# Mutating a minibinder against a DUF370 domain-containing protein

The target is a DUF370 domain-containing protein from Clostridia.

Target sequence: MALSEKYTSNWSYMYVHIGSDISVPAHWIIGIFDCDQITLSKESVRFIAEAEASNRLNWLTNRVPRSVVVTMDRVYFTPVTTATLRARCYGAKR

Starting binder sequence: SKEDREFLIDDLKYVIGIHKNDIEKLKKDPSEKEYINFFVKIRANVLYKKIKENVSKEEAEKYLELVEKQDLEELIEFNEKVIKELEAMQ

Folding the sequences together gives this model.
């Protein structure tokens, strides 16, 4: 299929609800990780730890979080499952 | 409240599943211990407070001792005990 290489910028305005009353632009999301079956690299753990130390970590729940959402500059602990978040991201890419 | 106890029961069950997975991960790759301990402490920030509020300060402090000990099997057993205590309050 040819291969159109232009298009993209309009979906950057679509927002994904990630928990509580917080939504972020879909293109900010670098990764979504399931807390119960997560396999994280040591580099990812250090990134999350650095976000905590520098006040760039947001708790979106007062319960045990189900997912970690990583953006360019912030990390979010969310009660929303990875399955739900991925479905929201897939819909936002349309 | 009853709702708070039900939420805590659900969270404790979820964490038991995670600890079981973590034990298997450590059998395959002991170097995962650092990230596993990081997340155990993250979840402990929530569970200490909820156990204190819904069970007792004594139980919450015992929970923290087990977190510091980093013995995942003892943590599973402790969480199972707390679930039974919470269910008895229903």

All structures and binding effects described here are computed by a model, not measured.

## Y14I + V46W + K50G

The mutant Y14I + V46W + K50G ranks far lower than the starting design. Originally, the binder's Tyr14, in helix 1, rests against target Asp36, Val64 and Arg66. In helix 2, Val46 meets target Trp59, Arg63 and Val64, and Lys50 meets target Asn62. The model cannot place the mutant reliably. Tryptophan may crowd the interface and glycine may loosen the helix, but no single mutation can be blamed.

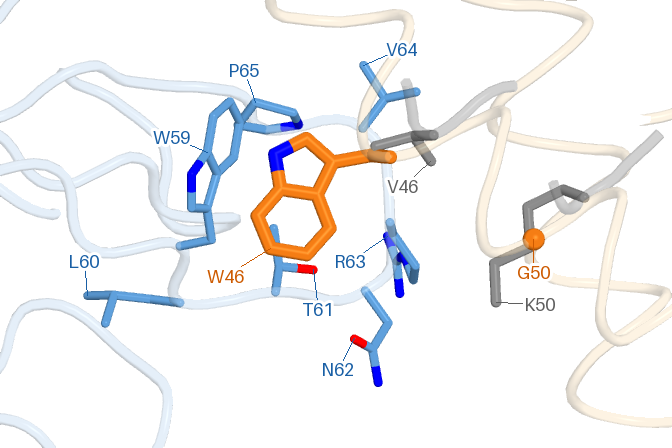
V46W and K50G near target Trp59, Asn62, Arg63 and Val64, with old side chains in gray, new ones in orange and target residues in blue. Only one of the repeated predictions is pictured each time, with dashes for its possible hydrogen bonds; the discussion ignores those that don't recur across predictions.

## Y14R

Y14R ranks about level with the starting design and is not kept. The arginine still touches target Val64 and Arg66, and adds a salt bridge to target Asp36 and hydrogen bonds to the target backbone at Val64 and Pro65. These gains may be offset by its positive charge lying near target Arg66, which loses its salt bridge to binder Asp11.

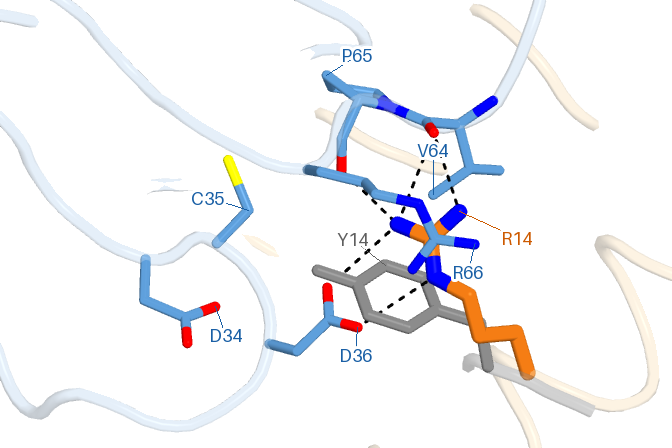
Y14R beside target Asp36, Val64, Pro65 and Arg66.

## N21R

N21R gives a better predicted binder and becomes the best design so far. Asn21, in the binder's first helix, only grazes target Asp36 and Gln37. Arginine is longer and positively charged, and it forms a salt bridge with that aspartate. Turning a marginal contact into a charge pair probably accounts for the gain.

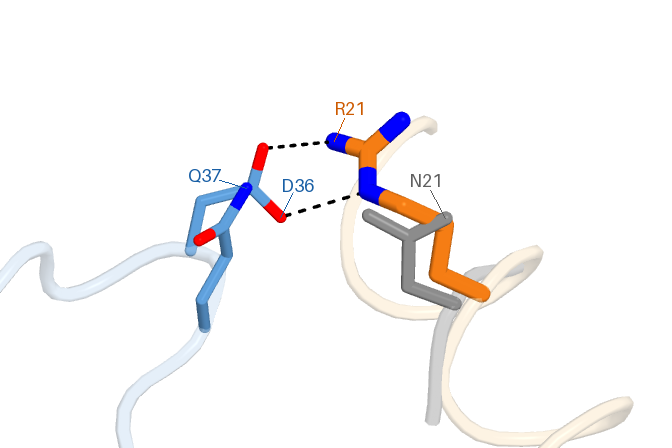
N21R beside target Asp36 and Gln37.

## F7E

Added to the N21R design, F7E is computed to be neutral and is set aside. The binder's Phe7, in helix 1, lies against target Arg63. Glutamate preserves that contact, with a backbone hydrogen bond to the same residue, so the aromatic ring appears dispensable.

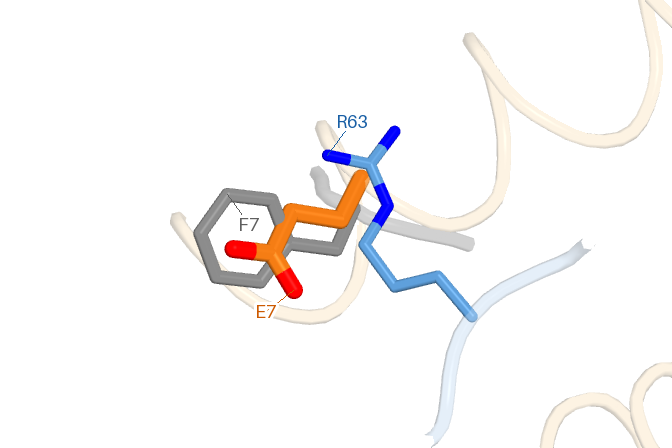
F7E next to target Arg63.

## R21Y + K25A + V46E

By the model, R21Y + K25A + V46E is far less likely to bind than the best design so far. It removes the binder side chains that pair with target Asp36 (Arg21) and hydrogen-bond to target Thr39 (Lys25). It also puts a charge where binder Val46 meets the nonpolar Trp59 and Val64 of the target, and burying a charge is usually costly. No dependable bound structure emerges to distinguish these possible causes.

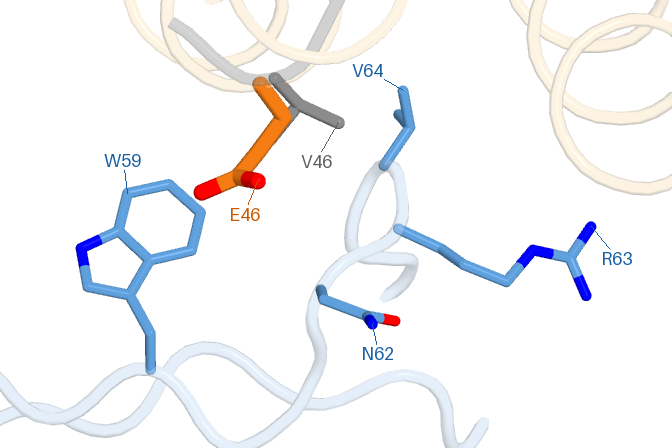
V46E among target Trp59, Asn62, Arg63 and Val64.

## D11L

D11L is computed to be strongly unfavorable. Asp11, in the binder's first helix, forms salt bridges with target Arg63 and Arg66 and a hydrogen bond to the backbone of target Val64. Leucine has a similar branched shape but can supply none of these polar interactions. The model finds no convincing way to seat this mutant, which suggests that the aspartate is an anchor.

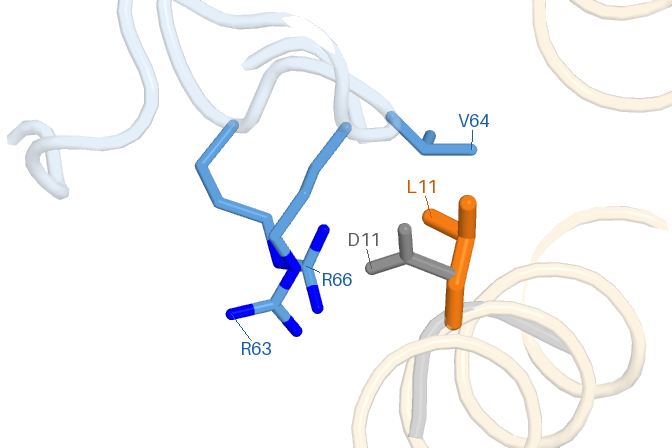
D11L, overlaid on the earlier design's pose, near target Arg63, Val64 and Arg66.

## I18Y

With I18Y, the design is a much poorer predicted binder. The binder's Ile18, in helix 1, sits against target Asp36. Tyrosine keeps that contact, touches target Cys35 and hydrogen-bonds to target Asp34. Meanwhile, target Asp36 loses a backbone hydrogen bond from binder Tyr14, gains a salt bridge to binder Lys25 and lies near the like charge of binder Asp22. The large ring may fit this loop poorly despite its added contacts.

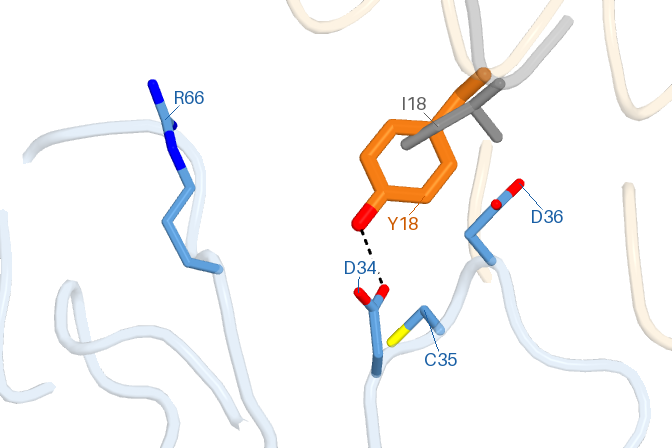
I18Y beside target Asp34, Cys35 and Asp36.

## Y14F + R21K + R43S

Y14F + R21K + R43S ranks lower than the best design so far. The binder's Lys21 preserves the salt bridge to target Asp36, but its Phe14 lacks the hydroxyl that bonded to that residue's backbone. In helix 2, the short Ser43 scarcely reaches target Val64, where Arg43 made contact, and binder Phe38 loses touch with target Ala49. Any of these losses could contribute.

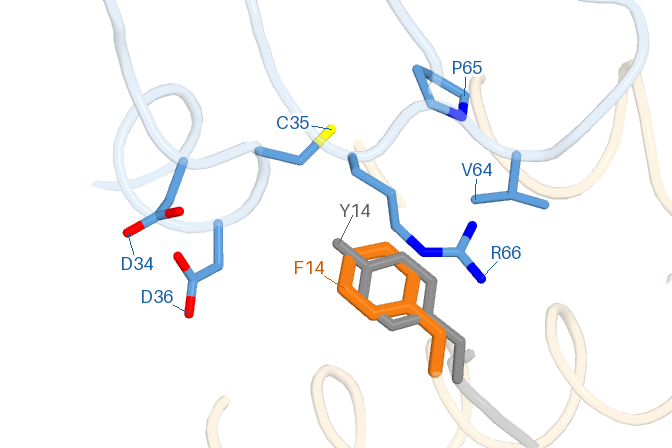
Y14F near target Asp36, Val64 and Arg66.

## F7Y

F7Y leaves the ranking essentially unchanged and is not carried forward. Tyrosine leans on target Arg63 as phenylalanine does, and its hydroxyl finds no new partner.

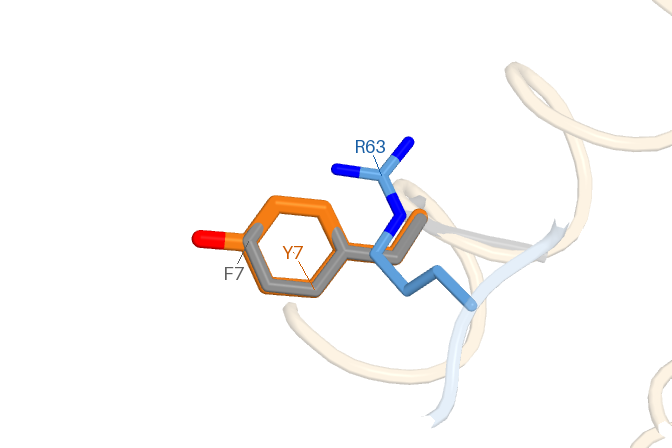
F7Y next to target Arg63.

## Y35D

The Y35D mutant is about as likely to bind, by the model, as the best design so far, which stays in place. The binder's Tyr35, in helix 2, covers target Lys42 and Val45. Aspartate forms a salt bridge with that lysine and touches target Thr39 and Val45. Elsewhere, binder Phe38 loses contact with target Val45, and binder Tyr14 loses its hydrogen bond to the target backbone. Gains and losses seem to balance.

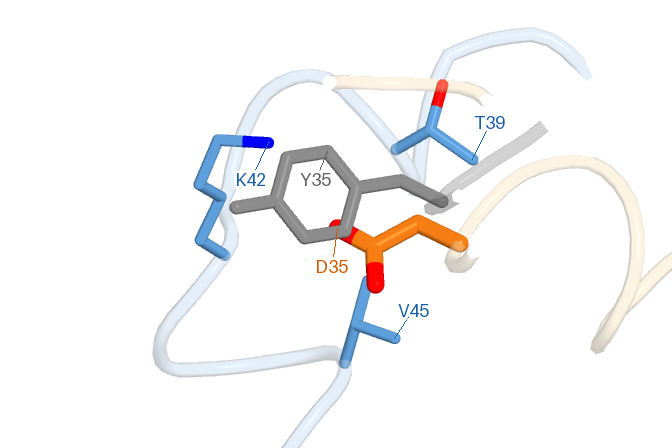
Y35D among target Thr39, Lys42 and Val45.

## I18L + E32M + K50R

Together, I18L + E32M + K50R are computed to be unfavorable. Binder Leu18 still meets target Asp36. In helix 2, Met32 lies against target Leu40 and Lys42, whereas Glu32 hardly reached the target. Binder position 50 switches from target Asn62 to target Arg63, bringing two positive charges together, and binder Val46 loses contact with target Val64. Repulsion is a plausible cause, although K50R is not tested alone.

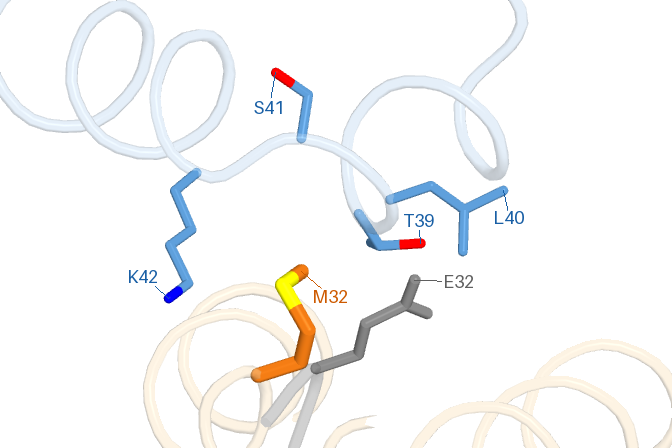
E32M near target Thr39, Leu40 and Lys42.

## Y14W

Y14W ranks far below the best design so far. Tryptophan touches target Asp36 and Arg66, but gives up the tyrosine's contact with target Val64 and its hydrogen bond to the backbone of target Asp36. The bulkier ring probably cannot settle between these parts of the target as tyrosine does.

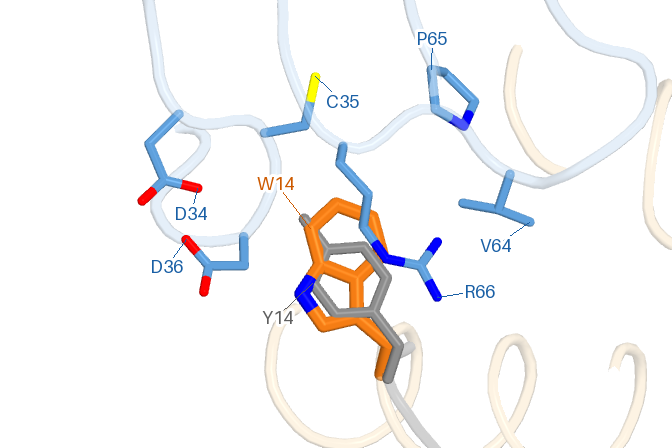
Y14W near target Asp36, Val64 and Arg66.

## F7L

F7L makes a comparable predicted binder and is not adopted. Leucine takes over the contact with target Arg63, so an aliphatic side chain seems to serve as well as a ring. Binder Tyr35 also picks up a contact with target Leu40, without evident benefit.

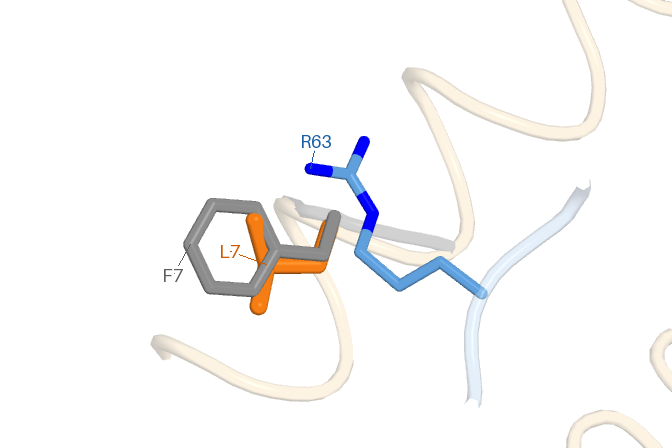
F7L next to target Arg63.

## F7Q

The ranking holds steady with F7Q, and the binder keeps Phe7. Glutamine also rests on target Arg63, further evidence that this contact accepts polar and nonpolar side chains alike.

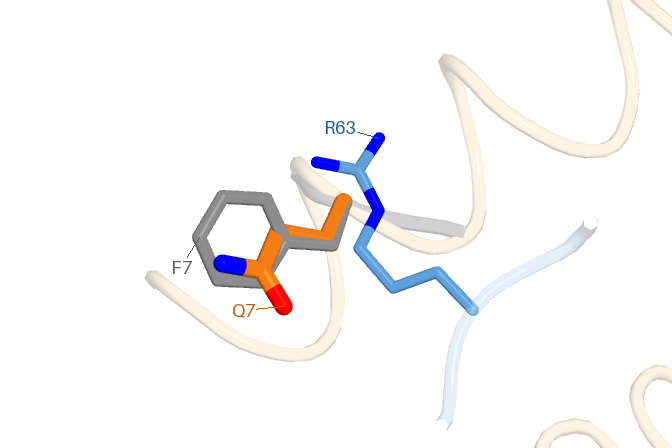
F7Q next to target Arg63.

## Y14K

Y14K makes the design far less likely to bind, by the model. Lysine loses the tyrosine's packing and hydrogen bond, and sets a positive charge near target Arg63 and Arg66. The salt bridge from binder Asp11 to target Arg66 also disappears. Y14R lost that same bridge in the starting design without falling in rank, so the likely difference is that arginine makes compensating contacts and lysine does not.

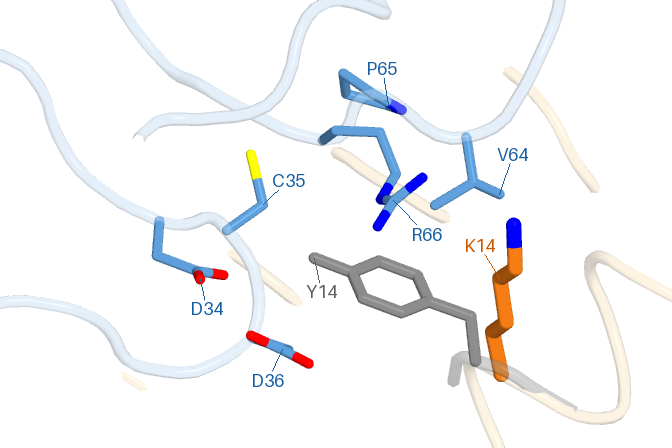
Y14K near target Asp36, Val64 and Arg66.

## D11E

D11E yields a much poorer predicted binder. Glutamate retains the salt bridge to target Arg66 and the hydrogen bond to the backbone of target Val64, but no longer engages target Arg63. Farther away, binder Tyr35 shifts from target Lys42 and Val45 to target Ile38. One extra methylene appears to disturb how the binder sits, implying that length matters here as well as charge.

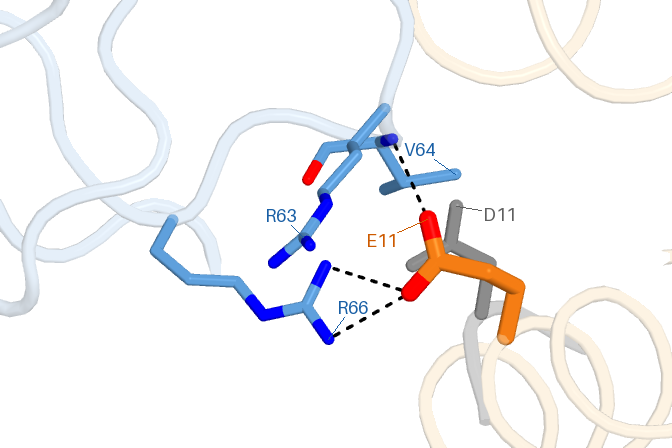
D11E beside target Arg63, Val64 and Arg66.

## D10E + F38Y + I42V

D10E + F38Y + I42V ranks higher, and all three mutations join N21R in the best design so far. In the binder's first helix, Glu10 forms a salt bridge with target Arg63, which the shorter Asp10 only brushed. In helix 2, Tyr38 keeps the phenylalanine's contacts with target Val45, Ile48 and Ala49 and adds a hydrogen bond to target Glu52. The smaller binder Val42 still meets target Trp59 and Phe77, and binder Phe39 now reaches the latter too. Adding polar bonds while preserving packing may explain the gain, but the credit belongs to the set.

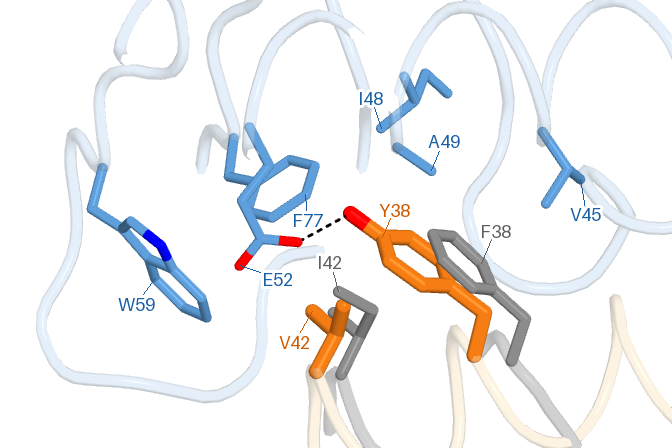
F38Y and I42V with target Val45, Ile48, Ala49, Glu52, Trp59 and Phe77.

## F7D

F7D ranks about the same as the best design so far and is left out. Aspartate maintains the contact with target Arg63 and adds a salt bridge and a backbone hydrogen bond to it. That arginine already pairs with binder Glu10 and Asp11, so another acidic partner may have little to offer.

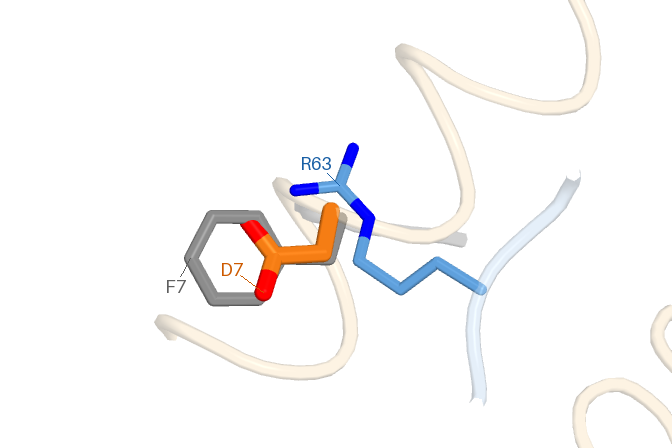
F7D next to target Arg63.

## E32L

E32L is computed to be favorable and is kept. The binder's Glu32 makes only glancing contact with target Thr39, whereas leucine nestles against target Lys42, plausibly along the nonpolar stem of that side chain. Elsewhere, binder Arg43 gains a hydrogen bond to the backbone of target Cys35, and binder Lys25 gains a salt bridge to target Asp36, although binder Asp22 now lies near that same negative charge. The benefit could come from the new packing, these adjustments or both.

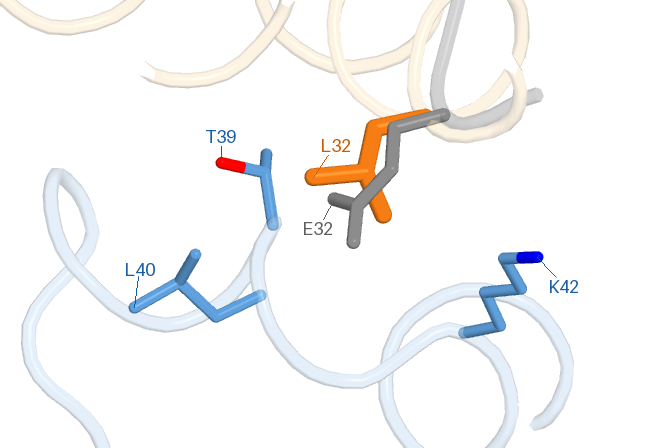
E32L near target Thr39, Leu40 and Lys42.

## D10E + N21R + E32L + F38Y + I42V

The best design overall carries these five mutations. It ranks far higher than the starting design, and the model is confident in its interface.

Final binder sequence: SKEDREFLIEDLKYVIGIHKRDIEKLKKDPSLKEYINYFVKVRANVLYKKIKENVSKEEAEKYLELVEKQDLEELIEFNEKVIKELEAMQ

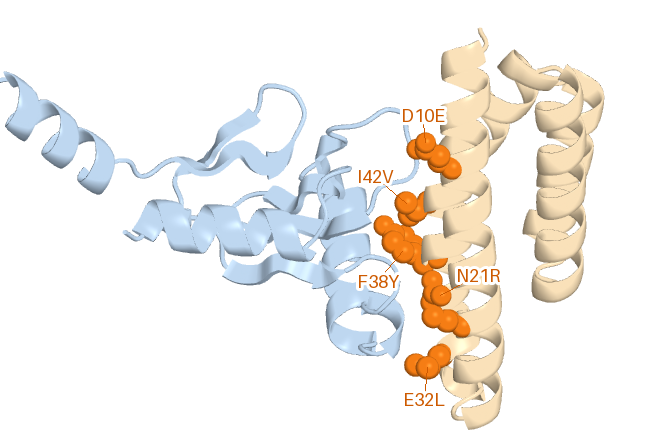
The final complex, with the target in pale blue, the binder in pale orange and the side chains that differ from the start as orange spheres.

## What this target wants from a binder

Along the binder's first helix, the predictions favor complementary charges with the right reach. Asp11 engages target Arg63, Val64 and Arg66, and neither leucine nor glutamate substitutes for it. Binder Glu10 offers target Arg63 another partner, while binder Arg21 and Lys25 pair with target Asp36. Between these charged groups, the binder is well served by Ile18 and Tyr14, with arginine a comparable option at 14 in the starting design. Binder position 7 tolerates every replacement tried.

Along the second helix, the predictions favor mainly nonpolar packing. Binder Phe39, Val42 and Val46 cover a surface that includes target Trp59, Val64, Val68 and Phe77. Binder Tyr38 lies against a target helix and bonds to its Glu52. Near target Lys42, binder position 32 does better with leucine than glutamate, and position 35 accepts tyrosine or aspartate.

The predictions disfavor tryptophan or lysine at binder position 14 and tyrosine at 18. Less certainly, because the evidence comes from combined mutations, they also argue against tryptophan or glutamate at binder position 46 and arginine at 50, beside target Arg63.